Interviewer: The target comes from the alpha subunit of a bacterial acetyl/propionyl-CoA carboxylase: MEKEGNKMIGSVLSPMPGIITEIFVQVGDKVNTEDELMILEAMKMENPIVAPVPGTVLEIKVAVQEHVQSDQVLVVIK

The starting binder is a nanobody: EVQLVESGGGVVQPGGSLRLSCVASRIIFRLSWVAWYRQTPGNQRDWLATIFGTGSTYYADSVKGRFTVSRDNAKNTVYLQMNSLRPEDTALYYCRDSFPLYWGQGTLVTVSS

Computed backbone of the complex, before any changes:
């Protein structure tokens, strides 16, 4: 029960370890599927993290230059 | 909603090969990423490989050179080709996409003589 309480419905996760190098959105932004949210640098290459669903950005849980792990929540879209 | 189902696991001898499949009920390859993980009892799931919507692929050091992730957009399927399998590759294998709500049941790979 508490493990489920740590993840919000609408969480966008990181697939792998890396560094967030850019964030293109802010809380309150409306996004559509495939809109770029941020850049994950992995193994010296930049990979866009895009919105998987349309919605409004509820929360951004990472910062530029933050090291992230696999399964880490990056952004919540409602 | 997107639901990913793993399949293709089985029992193989060391040095053998298997191809796992991750099939979506809806289009998933215009999303940010699909990734493969594995888990042994009592341990956390380990990240293995990621394929991004751009086609870029990344691998954990433990599987680089032996495993290849690929996708077939027409079939809404991501594959994990596993070659030169070792007993330590024995695990439950899972796939996820960029917006997961849950883990699937996984597909079991057993590498034993």
């Amino acid at each position: 029960m508490e493990k489920e309480g740590n993840k919000m419905i609408g969480s966008v996760l990181s697939p792998m370890p890396g560094i967030i190098t850019e964030i293109f959105v802010q809380v309150g932004d409306k996004v559509n599927t495939e809109d770029e949210l941020m850049i994950l640098e992995a193994m010296k290459m930049e990979n866009p993290i895009v919105a998987p669903v349309p919605g409004t950005v509820l929360e951004i849980k990472v910062a530029v230059q933050e090291h992230v792990q696999s399964d880490q929540v990056l952004v919540v879209i409602k | 909603e997107v639901q990913l189902v793993e399949s293709g696991g089985g029992v193989v001898q060391p040095g053998g090969s298997l191809r796992l499949s991750c099939v979506a009920s809806r289009i998933i390859f215009r999303l940010s990423w699909v990734a493969w993980y594995r888990q042994t009892p009592g341990n956390q799931r380990d990240w293995l490989a990621t394929i991004f919507g751009t086609g870029s692929t990344y691998y954990a050091d433990s599987v680089k050179g032996r495993f290849t992730v690929s996708r077939d957009n027409a079939k809404n399927t991501v594959y994990l080709q596993m070659n030169s399998l070792r007993p330590e590759d024995t695990a439950l294998y899972y796939c996820r996409d960029s917006f997961p709500l849950y883990w699937g049941q996984g597909t079991l790979v057993t590498v034993s003589s």

With each chain numbered sequentially, where do they meet?

Designer: Binder W33, W47, T50, F52 and Y58 gather around target P15 and M16. In CDR3, R96 forms a salt bridge with target D71, while F99 reaches target P52 and V53. All structures and binding outcomes here are computed, not measured.

Interviewer: Does W33Y with S98W damage the interface?

Designer: Yes, predicted binding suffers. W33 lies against target L13, S14 and P15, and both original residues hydrogen-bond to the L13 backbone. The variant has no reliable pose, and neither mutation can be singled out. The starting design remains the parent sequence, the one we build on.

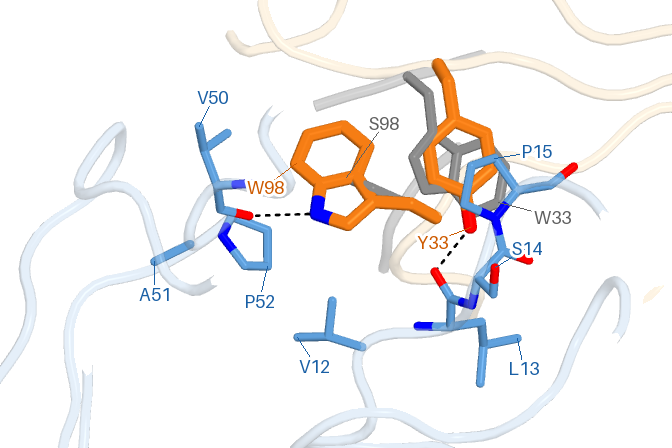
W33Y and S98W near target L13, P15 and P52, with old side chains gray, new ones orange and target residues blue. Each close-up shows one of several predicted models, with close polar atoms joined by dashes; some don't hold up in repeat predictions, and the text doesn't count them.

Interviewer: Is P100V better, worse or the same?

Designer: Better, by prediction, so it joins the parent sequence. The CDR3 proline only grazes target L13, and valine makes no consistent contact, so contacts don't explain the gain. Removing proline may relax the loop.

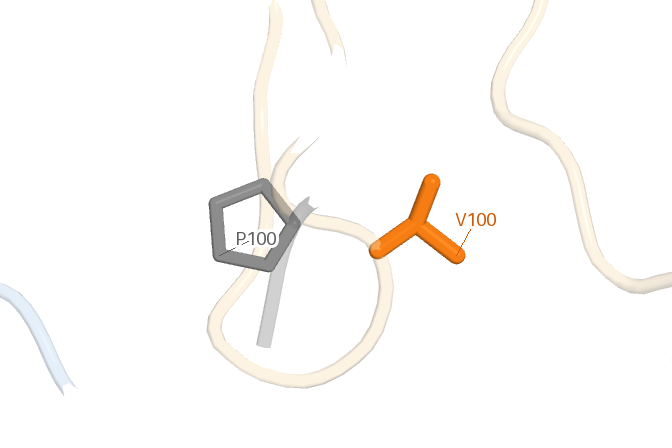
P100V, with the old binder laid onto the new pose.

Interviewer: Rate S32L with Y58W: helps, hurts or neutral?

Designer: It hurts predicted binding badly, leaving no dependable pose. S32 in CDR1 hardly reaches the target, but Y58 in CDR2 nestles among target M16, A42, M43, M45 and N47. Tryptophan may be too bulky there, though leucine could also be responsible.

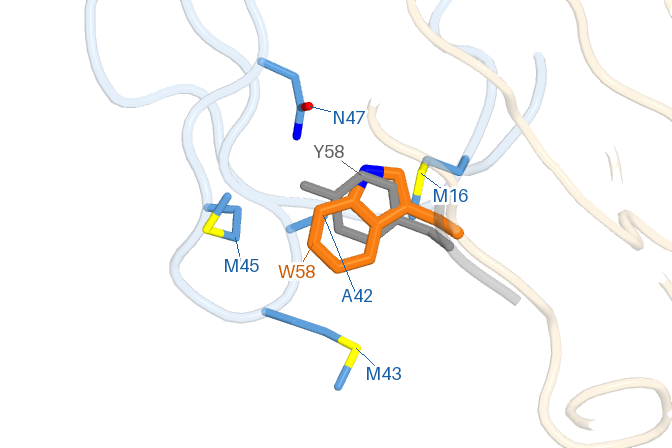
Y58W among target M16, A42, M43, M45 and N47.

Interviewer: Would L31N with S56A bind better or worse than the parent sequence?

Designer: Neither; the prediction is about the same, and the parent sequence stays. Binder position 31 trades a faint contact with target T33 for one with E34, while position 56 skims target N47 either way. Neither side chain seems to contribute much here.

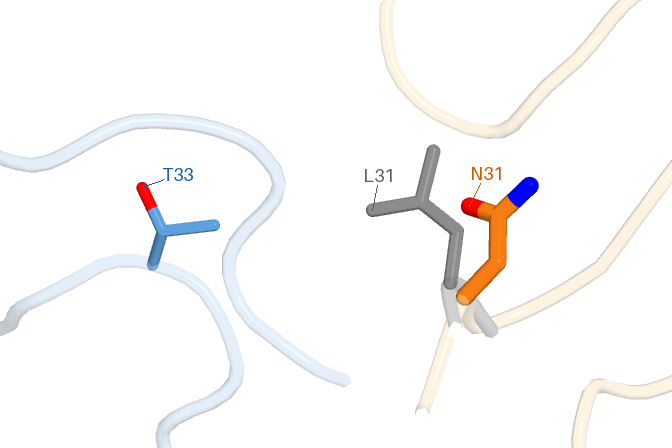
L31N beside target T33.

Interviewer: I need a binder at least as good as the parent sequence. Does A35T with L101A clear that bar?

Designer: No, it is predicted to fall far short. A35 only brushes target P15, and L101 target S11, yet the variant cannot be placed confidently. Such light contacts don't explain the loss.

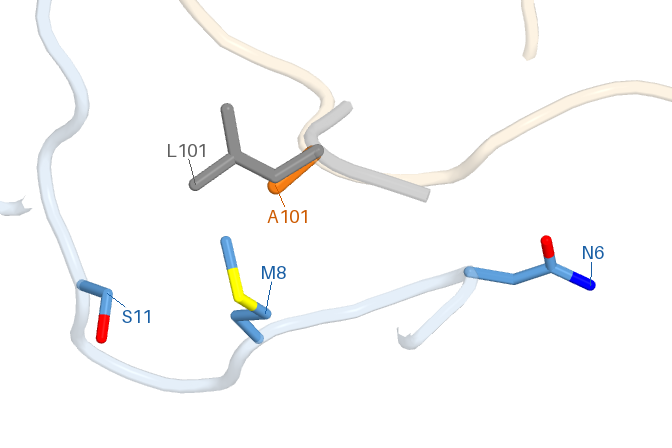
L101A near target N6, M8 and S11.

Interviewer: Does R96Y harm the interface?

Designer: Yes, binding is expected to suffer greatly. The salt bridge to target D71 disappears, tyrosine merely grazes target N6 and L13, and the pose shifts. New contacts elsewhere don't compensate, suggesting that the charge pair anchors the binder.

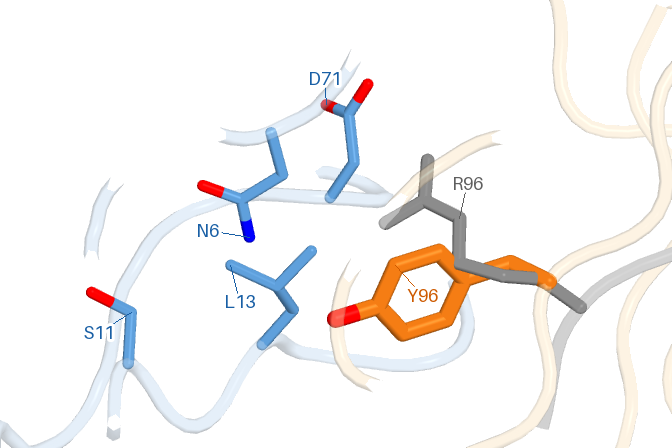
R96Y near target N6, L13 and D71.

Interviewer: How does S32F with S56N compare: better, worse or the same?

Designer: Far better in the prediction, and both carry forward. Where the serines made only glancing contact, F32 rests on target T33, V50 and P52, and N56 meets target M45 and hydrogen-bonds to N47. Binder F29 also settles against target T33 and E34, and the binder's R30 backbone bonds to E34. Covering a nonpolar patch and adding a hydrogen bond could both help, but their shares are unknown.

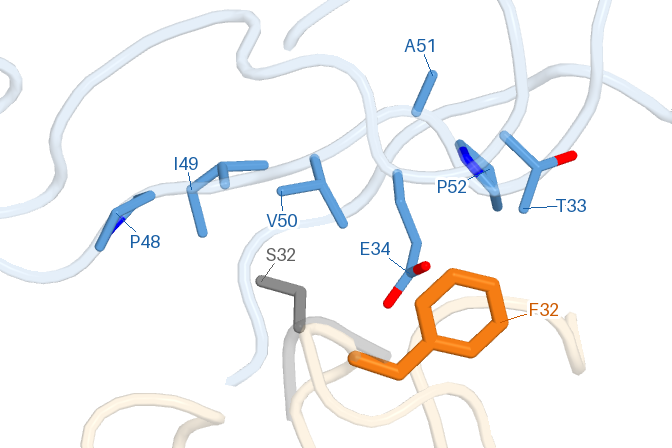
S32F beside target T33, V50 and P52.

Interviewer: Does S98A with F99V help, hurt or make no difference?

Designer: It hurts modelled binding severely. In this parent sequence, S98 only brushes target P52, as does alanine. F99 covers target P52 and V53, whereas valine scarcely reaches P52, and binder F29 and R30 lose their contacts too. The missing ring is a plausible cause, though it isn't isolated.

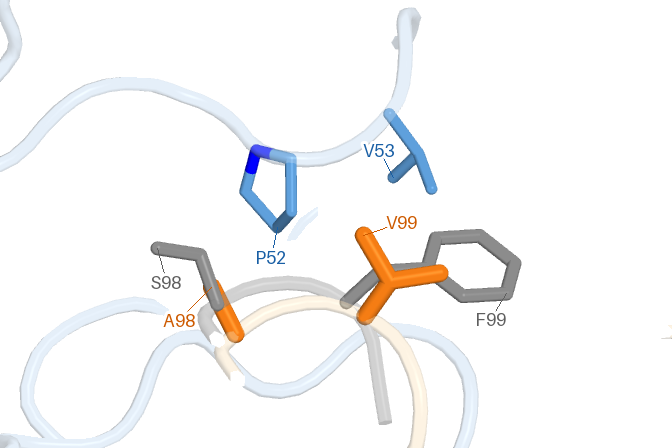
F99V and S98A near target P52 and V53.

Interviewer: Would Y58G bind better or worse?

Designer: Worse than the parent sequence, as predicted binding goes. Tyrosine fills the methionine-rich patch and hydrogen-bonds to target N47 and the A42 backbone. Glycine keeps only traces of contact with target M16 and M43, probably leaving that greasy surface uncovered.

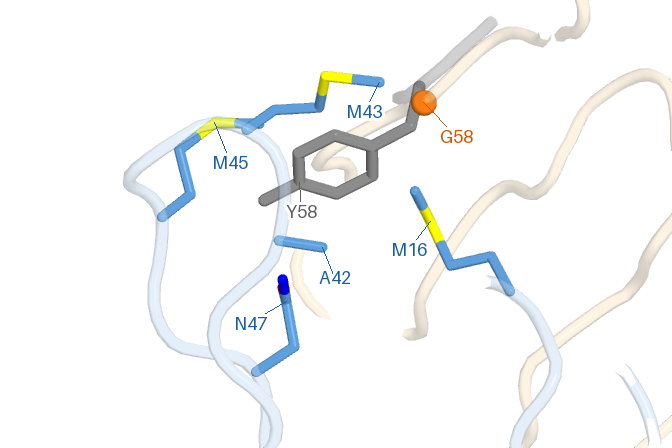
Y58G among target M16, A42, M43, M45 and N47.

Interviewer: Does F29H at least match the parent sequence?

Designer: No, its computed binding falls far short. F29 in CDR1 lies across target T33 and E34, while histidine just skims E34. The backbone hydrogen bonds from binder R30 and L31 to E34 also vanish, so phenylalanine may hold the loop in place as a smaller, more polar ring cannot.

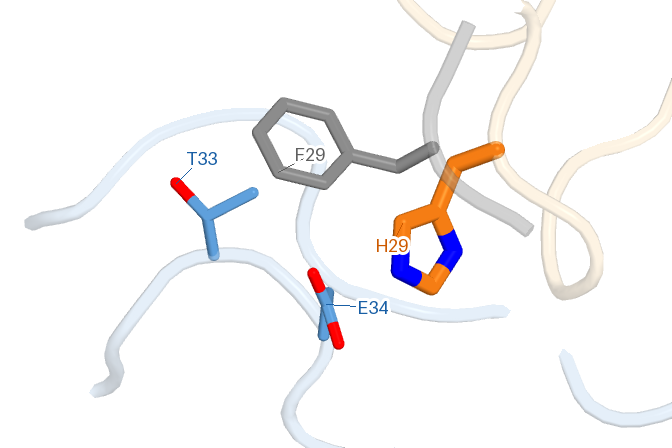
F29H beside target T33 and E34.

Interviewer: Can you tell me whether F29N damages the interface?

Designer: Yes, predicted binding drops sharply. Asparagine keeps no lasting hold on target T33 or E34, and the same two backbone bonds go. Hydrogen-bonding ability apparently cannot replace a broad nonpolar face here.

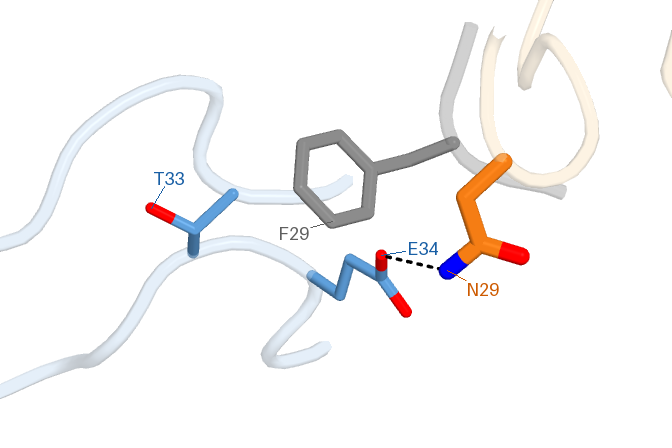
F29N beside target T33 and E34.

Interviewer: Is F52N with S98W better, worse or the same?

Designer: Far worse by prediction, with no trustworthy pose. F52 sits against target P15, M16, L40 and N47, a mostly hydrophobic surface that asparagine should suit poorly. Tryptophan might also crowd the spot where S98 grazes target P52. Either could account for the loss.

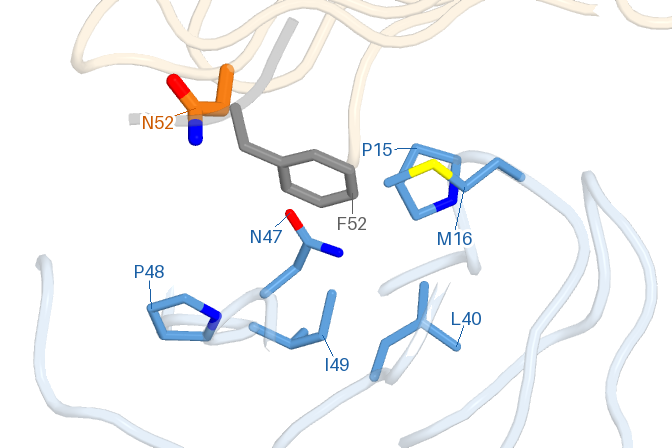
F52N near target P15, M16, L40 and N47.

Interviewer: How would you rate F29V with L101D?

Designer: It hurts expected binding greatly. Valine loses the contacts with target T33 and E34, and the neighbouring backbone bonds go again, hinting that hydrophobicity alone is insufficient. But position 101 also leaves target S11 and L13 to meet K7 as aspartate, so the cause is uncertain.

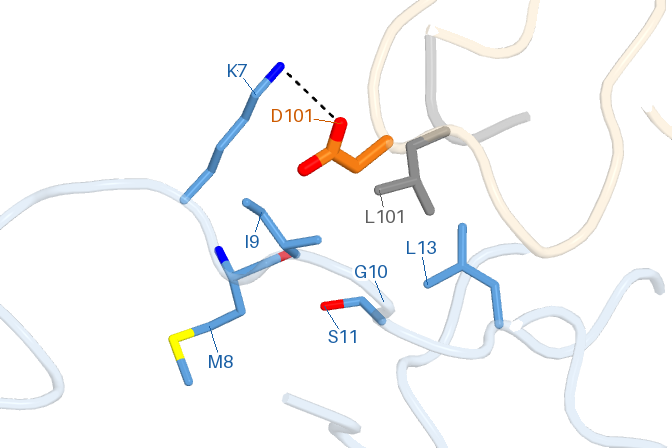
L101D near target K7, S11 and L13.

Interviewer: Would a design with F32D and T50Q bind better or worse?

Designer: Much worse, the prediction says, and no convincing pose emerges. Aspartate puts a charge where F32 covered target T33, V50 and P52. Glutamine lengthens a side chain already against target P15 and M16. Burying charge or crowding the centre could each be costly.

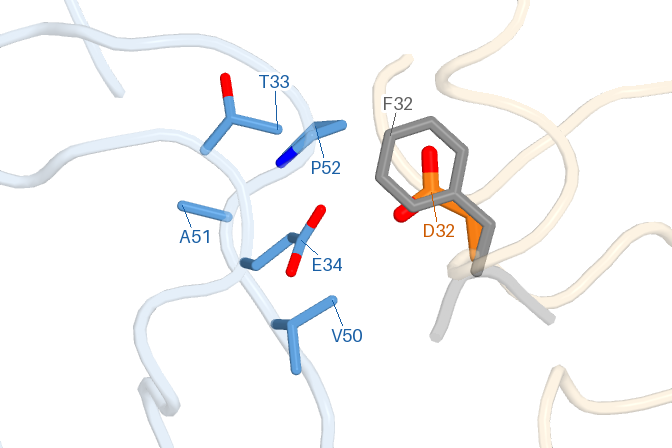
F32D near target T33, E34, V50 and P52.

Interviewer: Does F29N with L101Y clear the bar set by the parent sequence?

Designer: No, modelled binding is far below it. Tyrosine keeps leucine's contacts with target S11 and L13 and adds N6, V12 and P52. Yet N29 disengages and the backbone bonds to target E34 are lost, as with F29N alone. Broader contact from CDR3 doesn't rescue that.

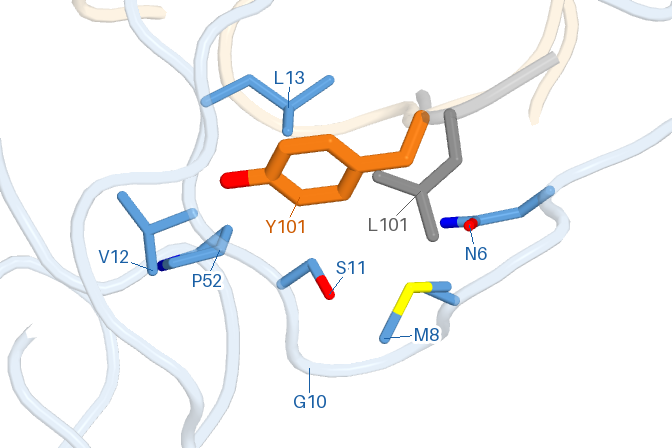
L101Y among target N6, S11, V12, L13 and P52.

Interviewer: Does Y58F with L101I damage the interface?

Designer: No, predicted binding benefits, and both mutations are kept. F58 retains tyrosine's packing without the hydrogen bonds to target A42 and N47, so the hydroxyl appears dispensable. I101 keeps target L13 and exchanges S11 for the more hydrophobic M8, while binder W33 loses contact with L13. Either mutation might supply the gain.

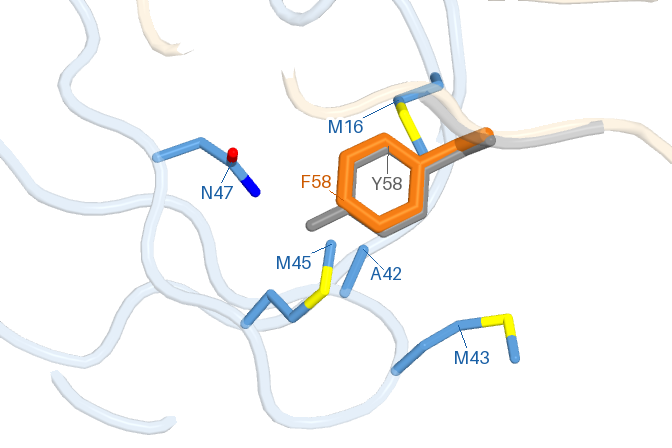
Y58F among target M16, A42, M43, M45 and N47.

Interviewer: Which design is best overall?

Designer: The one carrying S32F, S56N, Y58F, P100V and L101I, predicted to bind far better than the start, with a confidently modelled interface: EVQLVESGGGVVQPGGSLRLSCVASRIIFRLFWVAWYRQTPGNQRDWLATIFGTGNTFYADSVKGRFTVSRDNAKNTVYLQMNSLRPEDTALYYCRDSFVIYWGQGTLVTVSS

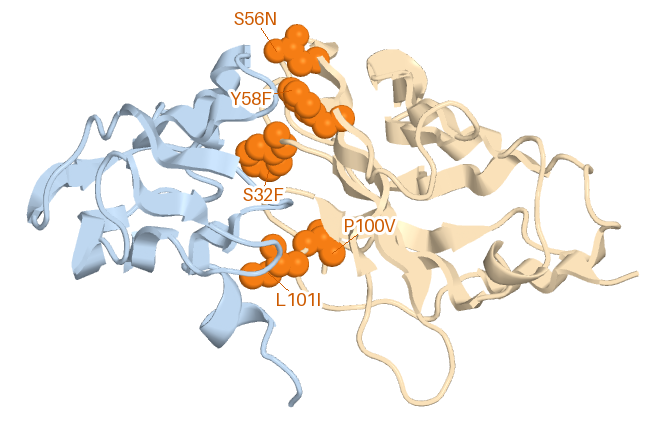
The final complex, with the target pale blue, the binder pale orange and side chains that differ from the start as orange spheres.

Interviewer: What does this target want from a binder?

Designer: The predictions favor aromatic rings over its largely nonpolar patches: binder F52 and F58 around target P15, M16, M43 and M45, and binder F32 and F99 around target P52. They also favor F29 against target T33 and E34, apparently supporting CDR1's backbone bonds, and R96 opposite target D71. The best design adds N56 bonding to target N47, valine at 100, and aliphatic I101 against target M8 and L13.

Single mutations give the clearest predicted warnings: avoid polar replacements for F29, stripping the side chain from binder position 58, or giving up the R96 salt bridge. Paired mutations suggest, less certainly, avoiding tryptophan at 58 or 98, negative charge at 32 or 101, and smaller side chains at 52 or 99.